The target is a DUF3958 family protein from Enterococcus.

Target sequence: MTENIADKELELNGQLRLINEQREENYTSLRKLDESERFIQDVYAMEQHFLTDLSEVFHTSDSAQFLHDSEQEHRECKHRSFTQLEEQFEALQQEKLTLVEKENDLLDERSTMLQRKDAADEY

Starting minibinder: SVEELFRRLREYRRELRRERGEADDDAEDELDAFDSLFDALEDLIKKLASNDDFDIDDDPGIRVIAVLERMMSVIIRLIRFLIRRARRRR

This is the structural model for those sequences.
Amino acid sequence: MTENIADKELELNGQLRLINEQREENYTSLRKLDESERFIQDVYAMEQHFLTDLSEVFHTSDSAQFLHDSEQEHRECKHRSFTQLEEQFEALQQEKLTLVEKENDLLDERSTMLQRKDAADEY
Amino acid sequence: SVEELFRRLREYRRELRRERGEADDDAEDELDAFDSLFDALEDLIKKLASNDDFDIDDDPGIRVIAVLERMMSVIIRLIRFLIRRARRRR
């Protein structure tokens, strides 16, 4: 029985270490995703400005239909990109919440087991 | 790849600059505006290439590269259009 408690304590401490590493990776991923989103917003803003400038120069030429099609493609790809980024952000936020819950559960389990160990050692 | 897109962009920009002296006054304005847009796009590409936080193989990097490839495709299609138009006017 004491041997089982010692094995369980080692297992819990290992699981808590793994959770801490996963929380750090999650935090880093959230930060990188936020930085990537800002950068991608800037890229799409430059693409829009680029297409607008071309349309002003070429509004009365044979290229007008080609530029109209390019603006449509820009809007569609932008929508897909931000939809995918939003999905990734939501997934990472849910992972964050799950890791916090798992950590709390493991901390509670360890606290309970340590209370049992202290009671056993008094004898 | 990003390197291949840079090579193609530089190649087409050189072709556009070579054709510039054959354009009429209206086409010259279009080429001047296009040269300014090339300079702005090249600055963006330099910023993308210098960003150490991006990994082309991870998902955020793939998304940014897809956007860059689309912008380069628009430029390449316009360069081909302008070159064909200049050749028809000869």
């Amino acid at each position: 029985m004491t041997e089982n408690i010692a094995d369980k304590e080692l297992e819990l401490n290992g699981q808590l270490r793994l959770i801490n590493e996963q929380r750090e990776e999650n935090y880093t991923s959230l930060r990188k995703l936020d930085e990537s989103e800002r950068f991608i917003q800037d890229v799409y803003a430059m693409e829009q400005h680029f297409l607008t400038d071309l349309s002003e120069v070429f509004h009365t030429s044979d290229s007008a239909q080609f530029l109209h099609d390019s603006e449509q493609e820009h809007r569609e790809c932008k929508h897909r990109s931000f939809t995918q980024l939003e999905e990734q952000f939501e997934a990472l936020q849910q992972e964050k919440l799950t890791l916090v819950e798992k950590e709390n559960d493991l901390l509670d389990e360890r606290s309970t087991m340590l209370q049992r160990k202290d009671a056993a050692d008094e004898y | 790849s990003v390197e291949e897109l840079f090579r193609r962009l530089r190649e087409y920009r050189r072709e556009l600059r070579r054709e510039r002296g054959e354009a009429d006054d209206d086409a010259e304005d279009e080429l001047d505006a296009f040269d300014s847009l090339f300079d702005a796009l090249e600055d963006l590409i330099k910023k993308l290439a210098s960003n150490d936080d991006f990994d082309i193989d991870d998902d955020p990097g793939i998304r940014v590269i897809a956007v860059l490839e689309r912008m380069m495709s628009v430029i390449i299609r316009l360069i081909r259009f302008l070159i064909r138009r200049a050749r028809r006017r000869r």

Nothing here was measured at the bench: every structure and every effect on binding is a computer prediction.

## Design 1: Asp59→Leu

The first swap is Asp59→Leu, and the binder's predicted hold on the target is neither tighter nor looser. This position in the binder's third helix trades a negative charge for a hydrophobic side chain, but neither version docks convincingly, so there are no contacts to compare. The starting sequence remains the baseline.

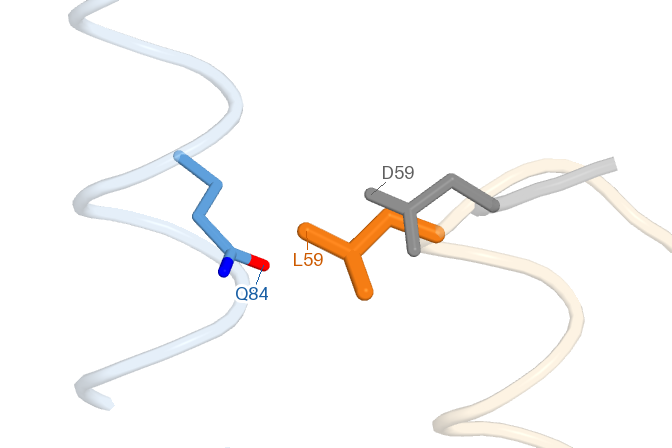
Asp59→Leu near target Gln84, with the old side chain in gray, the new one in orange and the target in blue. The close-ups each come from a single predicted structure, whose polar contacts are dashed; a bond that most other predictions lack is treated as absent in the text.

## Design 2: Arg63→Val

Predicted affinity improves after Arg63→Val. The binder now settles into a definite position, with Val63, on helix 3, resting against target Ile40 and Tyr44. That hydrophobic patch probably suits a compact, nonpolar side chain better than a long, charged one. This becomes the baseline.

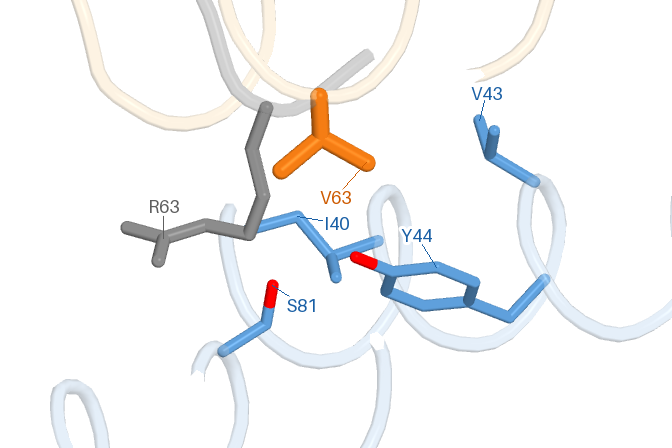
Arg63→Val beside target Ile40, Val43, Tyr44 and Ser81.

## Design 3: Ala40→Trp and Met71→Val

Incorporating Ala40→Trp and Met71→Val is expected to reduce affinity. In the baseline, binder Ala40 on helix 2 grazes target Met46, and binder Met71 on helix 3 lies against target Phe50. After the swaps, the binder has no reliable placement. Tryptophan may be too bulky or valine too short, but their effects can't be separated. Neither is kept.

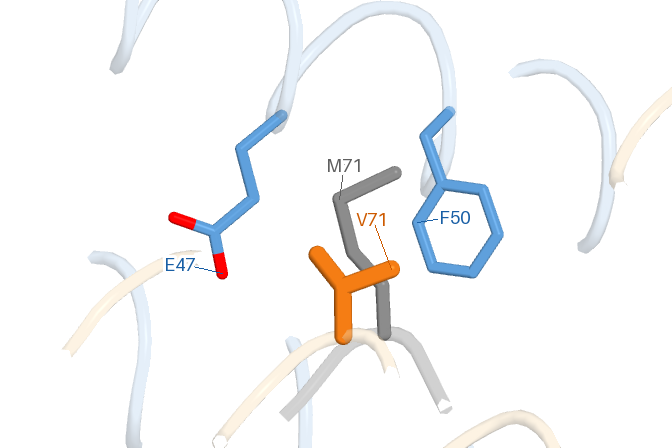
Met71→Val with target Glu47 and Phe50.

## Design 4: Phe54→Leu

Phe54→Leu leaves the binder holding less tightly, according to the prediction. In a binder loop, Phe54 sits against target Ser36 and Phe39, whereas leucine only brushes Ser36. Leucine's shape seems a poor match here, and a new contact between binder Phe81 and target Phe66 doesn't rescue the design. The baseline stands.

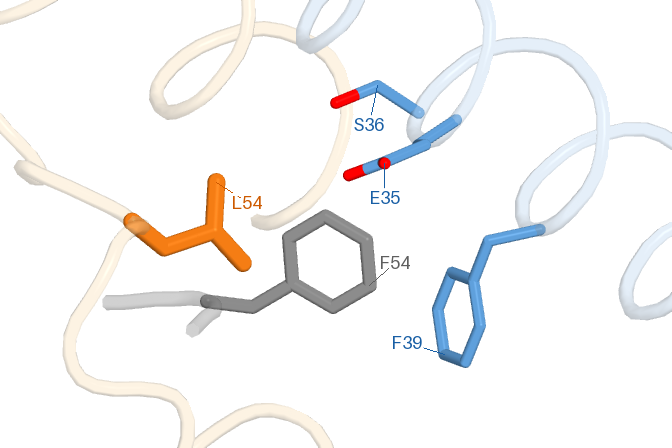
Phe54→Leu alongside target Glu35, Ser36 and Phe39.

## Design 5: Arg70→Glu

The swap is Arg70→Glu, and the modelled hold is looser. Arg70, on binder helix 3, forms a salt bridge with target Glu47 and lies along target Glu73 and Cys77. Glutamate likely turns that attraction into repulsion, and the binder no longer finds a clear docking position. Arginine stays.

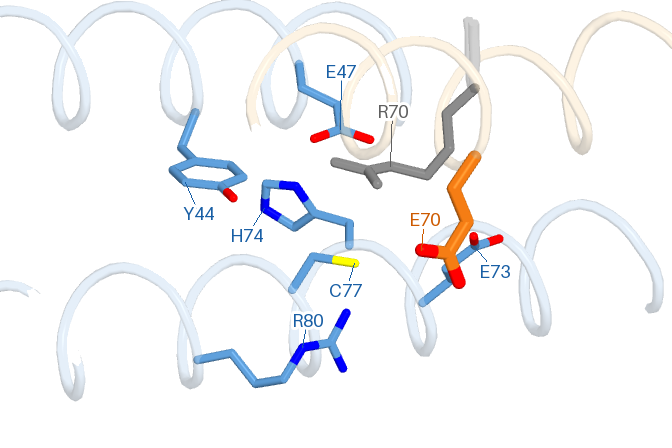
Arg70→Glu among target residues including Glu47, Glu73 and Cys77.

## Design 6: Leu44→Arg and Met71→Gln

Computed affinity falls after Leu44→Arg and Met71→Gln. Leu44, on binder helix 2, contacts target Val43 and Met46. Arginine gives up Val43 but reaches target Phe39 and forms a salt bridge with target Asp42. Meanwhile, binder position 71 leaves target Phe50 for Glu47. The salt bridge apparently can't repay the lost hydrophobic packing, and both swaps are dropped.

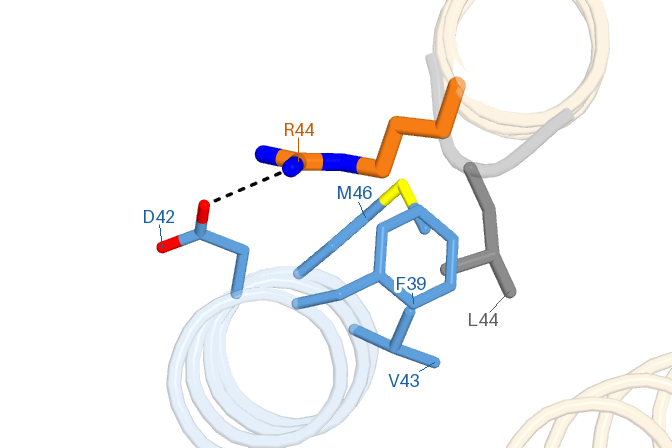
Leu44→Arg with target Phe39, Asp42, Val43 and Met46.

## Design 7: Leu37→Tyr and Asp59→Phe

Adding Leu37→Tyr and Asp59→Phe is predicted to boost affinity. On binder helix 2, Leu37 touches target Phe50 and Leu54. Tyrosine keeps Phe50 and adds hydrogen bonds to target Asp53 and the backbone of target His49. Binder position 59 exchanges a hydrogen bond to target Gln88 for packing against target Ile40, Ser81, Gln84 and Leu85. Either ring could be responsible, and both enter the baseline.

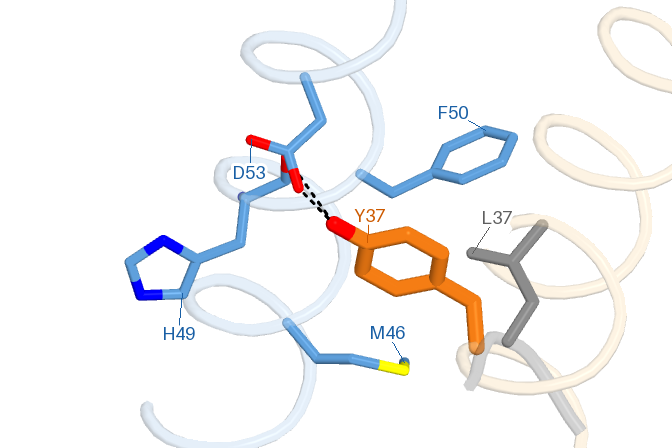
Leu37→Tyr beside target Met46, His49, Phe50 and Asp53.

## Design 8: Phe54→Ile

With Phe54→Ile, the design is expected to bind more tightly. Isoleucine keeps the loop's contacts with target Glu35, Ser36 and Phe39. Elsewhere, binder Lys47 gains a salt bridge to target Asp42, and binder Asp53 meets target Lys32. Since the equally sized leucine fares worse on an earlier baseline, shape may matter more than size here. The swap carries forward.

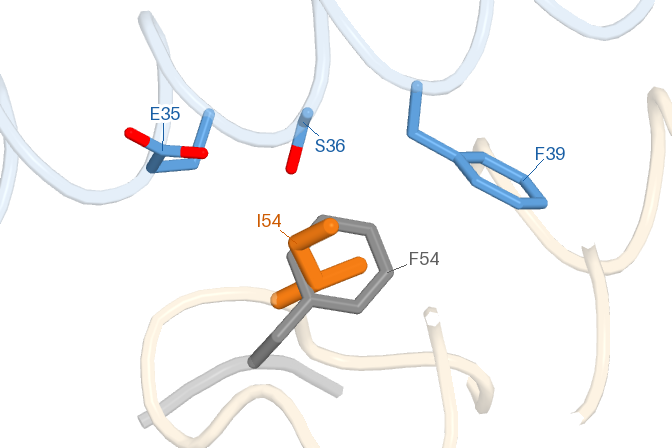
Phe54→Ile with target Glu35, Ser36 and Phe39.

## Design 9: Ala40→Ile

Next is Ala40→Ile, and the predicted hold is far looser. Like alanine, isoleucine only skims target Met46, so local contacts don't explain the drop. Farther off, binder Tyr37 loses its hydrogen bond to target Asp53, and binder Phe34 leaves target Leu54. Extra bulk may disturb how helix 2 sits. Alanine stays.

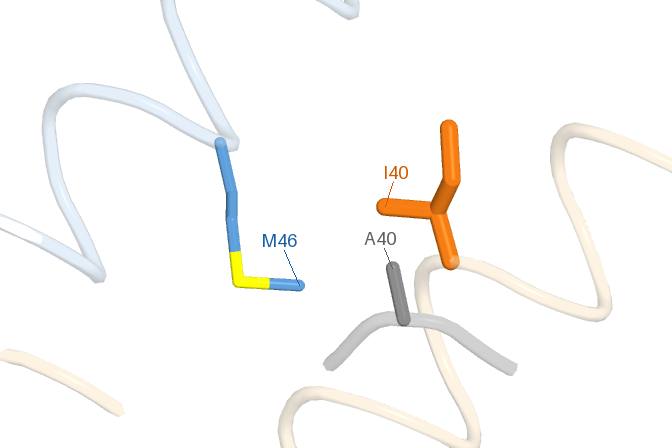
Ala40→Ile next to target Met46.

## Design 10: Leu44→Arg and Met71→Gln

On the current baseline, modelled affinity drops sharply after Leu44→Arg and Met71→Gln. Binder Arg44 again pairs with target Asp42. Binder position 71 abandons target Met46 and Phe50, hydrogen bonding instead to target Glu47 and the Val43 backbone. The whole binder shifts, and its Tyr37 separates from target Asp53. Again, new polar contacts seem a poor trade, and the pair is discarded.

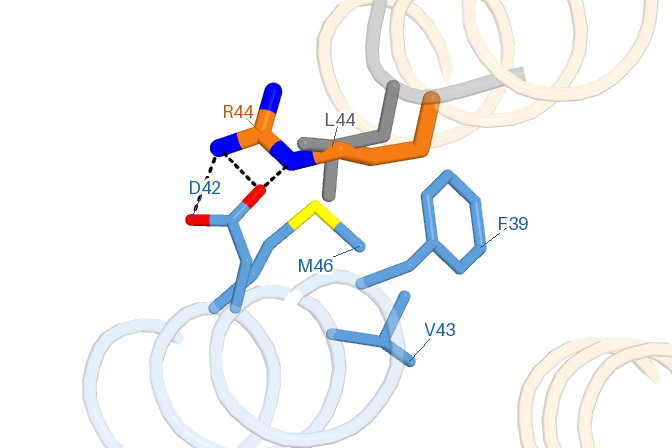
Leu44→Arg near target Phe39, Asp42, Val43 and Met46.

## Design 11: Val63→Ile

Incorporating Val63→Ile is predicted to reduce affinity greatly. Isoleucine still touches target Ile40 but trades target Tyr44 for Ser81, while the binder's helix 2 loses contacts with target Asp42 and Asp53. The site may be so snug that one extra carbon unsettles distant packing. Valine is retained.

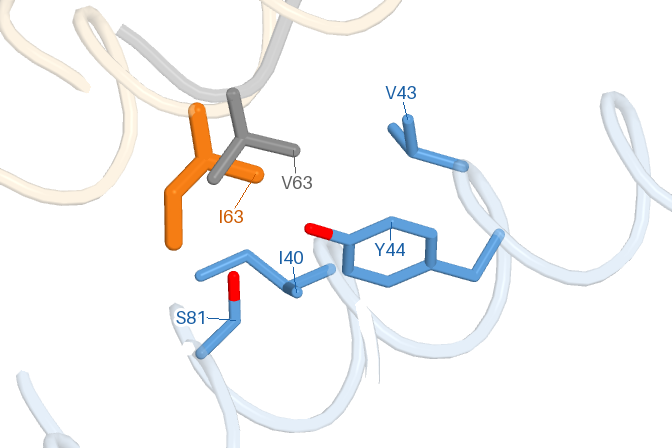
Val63→Ile with target Ile40, Val43, Tyr44 and Ser81.

## Design 12: Phe81→Trp

Phe81→Trp leaves the binder less tightly attached in the prediction. Late in binder helix 3, Phe81 rests on target Phe58 and Ser61. Tryptophan instead meets the target's polar Asp62 and Ser63, and binder Tyr37 loses its hydrogen bond to target Asp53. The larger ring probably fits poorly against Phe58. The baseline is unchanged.

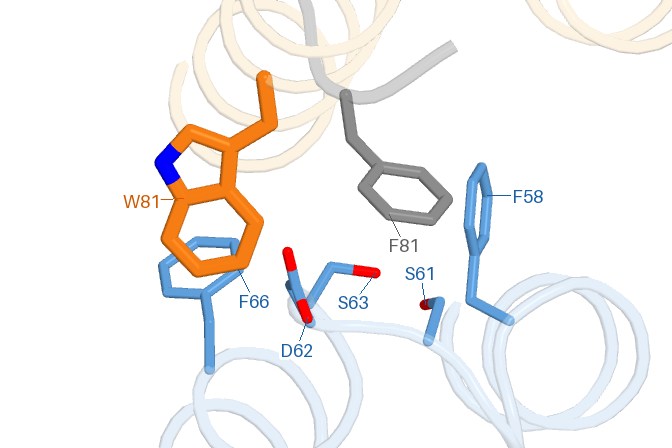
Phe81→Trp among target Phe58, Ser61, Asp62, Ser63 and Phe66.

## Design 13: Phe34→Leu

The swap is Phe34→Leu, and the computed hold is tighter. On binder helix 2, phenylalanine contacts target Leu54, while leucine also reaches target Phe58. Binder Leu78 picks up target Phe66 too. The smaller side chain may let this hydrophobic cluster nest better, even as binder Lys47 loses its salt bridge to target Asp42. This is the new baseline.

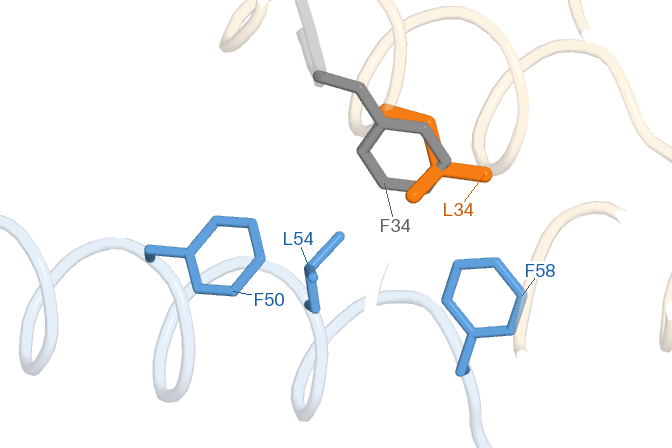
Phe34→Leu beside target Phe50, Leu54 and Phe58.

## Design 14: Ala33→Leu

Predicted affinity is reduced after Ala33→Leu. This binder helix 2 position keeps target Val57 and adds target Asp53. However, binder Leu34, Leu78 and Phe81 lose target Phe58, Phe66 and Ser63, respectively. The added bulk may pry neighboring contacts apart, and the swap is dropped.

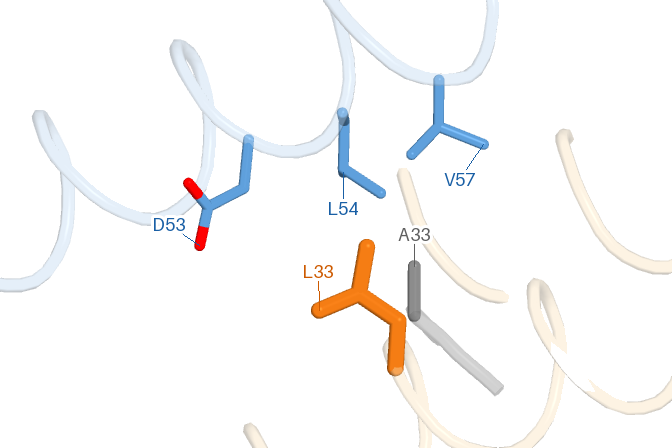
Ala33→Leu with target Asp53, Leu54 and Val57.

## Design 15: Pro60→Ser

Introducing Pro60→Ser is not expected to alter affinity appreciably. Near the start of binder helix 3, proline sits against target Phe39 and Ile40, while serine makes only glancing contact with those and target Ser36. Proline's packing seems dispensable, but with nothing gained, the baseline keeps it.

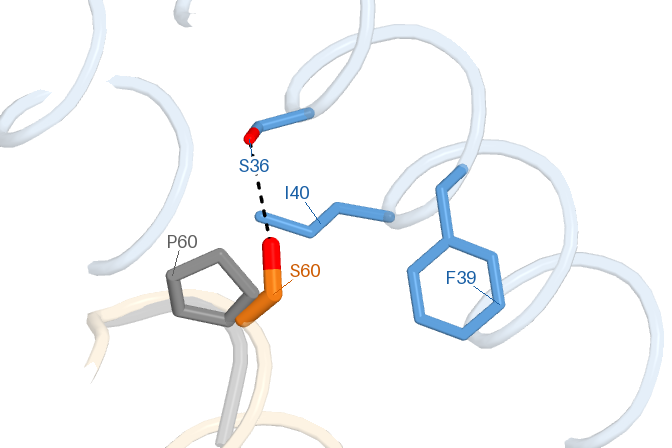
Pro60→Ser near target Ser36, Phe39 and Ile40.

## Design 16: Met71→Gln

Met71→Gln alone is predicted to leave the design binding less tightly. Methionine spans target Met46, Glu47 and Phe50, but glutamine retains only Glu47. Binder Tyr37 also loses target Asp53. A polar amide likely suits this largely hydrophobic spot poorly, which may partly explain designs 6 and 10. Methionine stays.

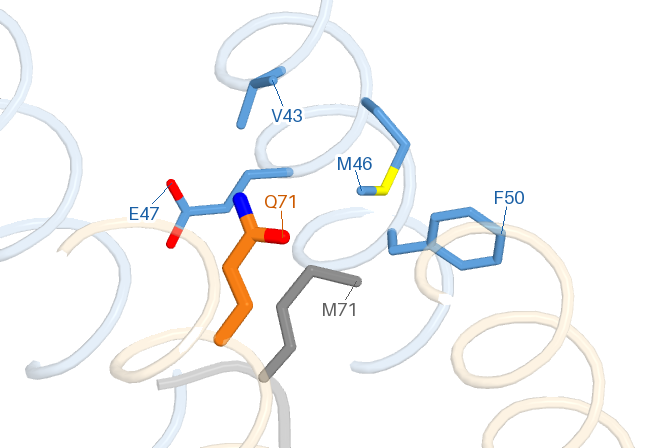
Met71→Gln alongside target Val43, Met46, Glu47 and Phe50.

## What the predictions favor

Design 13 is the best overall, combining Arg63→Val, Leu37→Tyr, Asp59→Phe, Phe54→Ile and Phe34→Leu. It is predicted to bind far better than the start, with a confidently modelled interface.

Final sequence: SVEELFRRLREYRRELRRERGEADDDAEDELDALDSYFDALEDLIKKLASNDDIDIDDFPGIVVIAVLERMMSVIIRLIRFLIRRARRRR

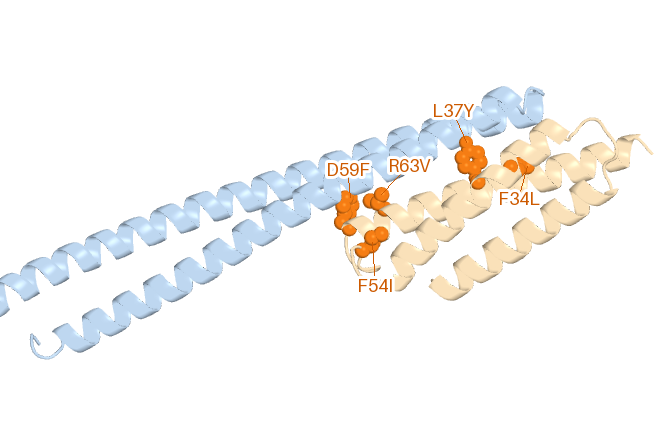
The final complex, with the target in pale blue, the binder in pale orange and the swapped side chains as orange spheres.

The predictions favor two binder helices laying closely fitted hydrophobic side chains along the target. At one end, the binder's aromatic Phe59 and compact Val63 cover target Ile40, and its branched Ile54 meets target Phe39. In the middle, binder Tyr37, Met71, Val74 and Ile75 gather around target Phe50. At the other end, binder Leu34, Leu78, Phe81 and Leu82 surround target Phe58.

The favored polar groups are a positive charge at binder position 70, facing target Glu47, and a tyrosine hydroxyl at 37, reaching target Asp53, though Tyr37 and Phe59 are only ever introduced together.

On the binder, the predictions argue against a negative charge at 70, glutamine at 71, leucine at 54 and extra bulk at 33, 40, 63 or 81. Above all, they discourage buying a new local contact at the cost of packing elsewhere.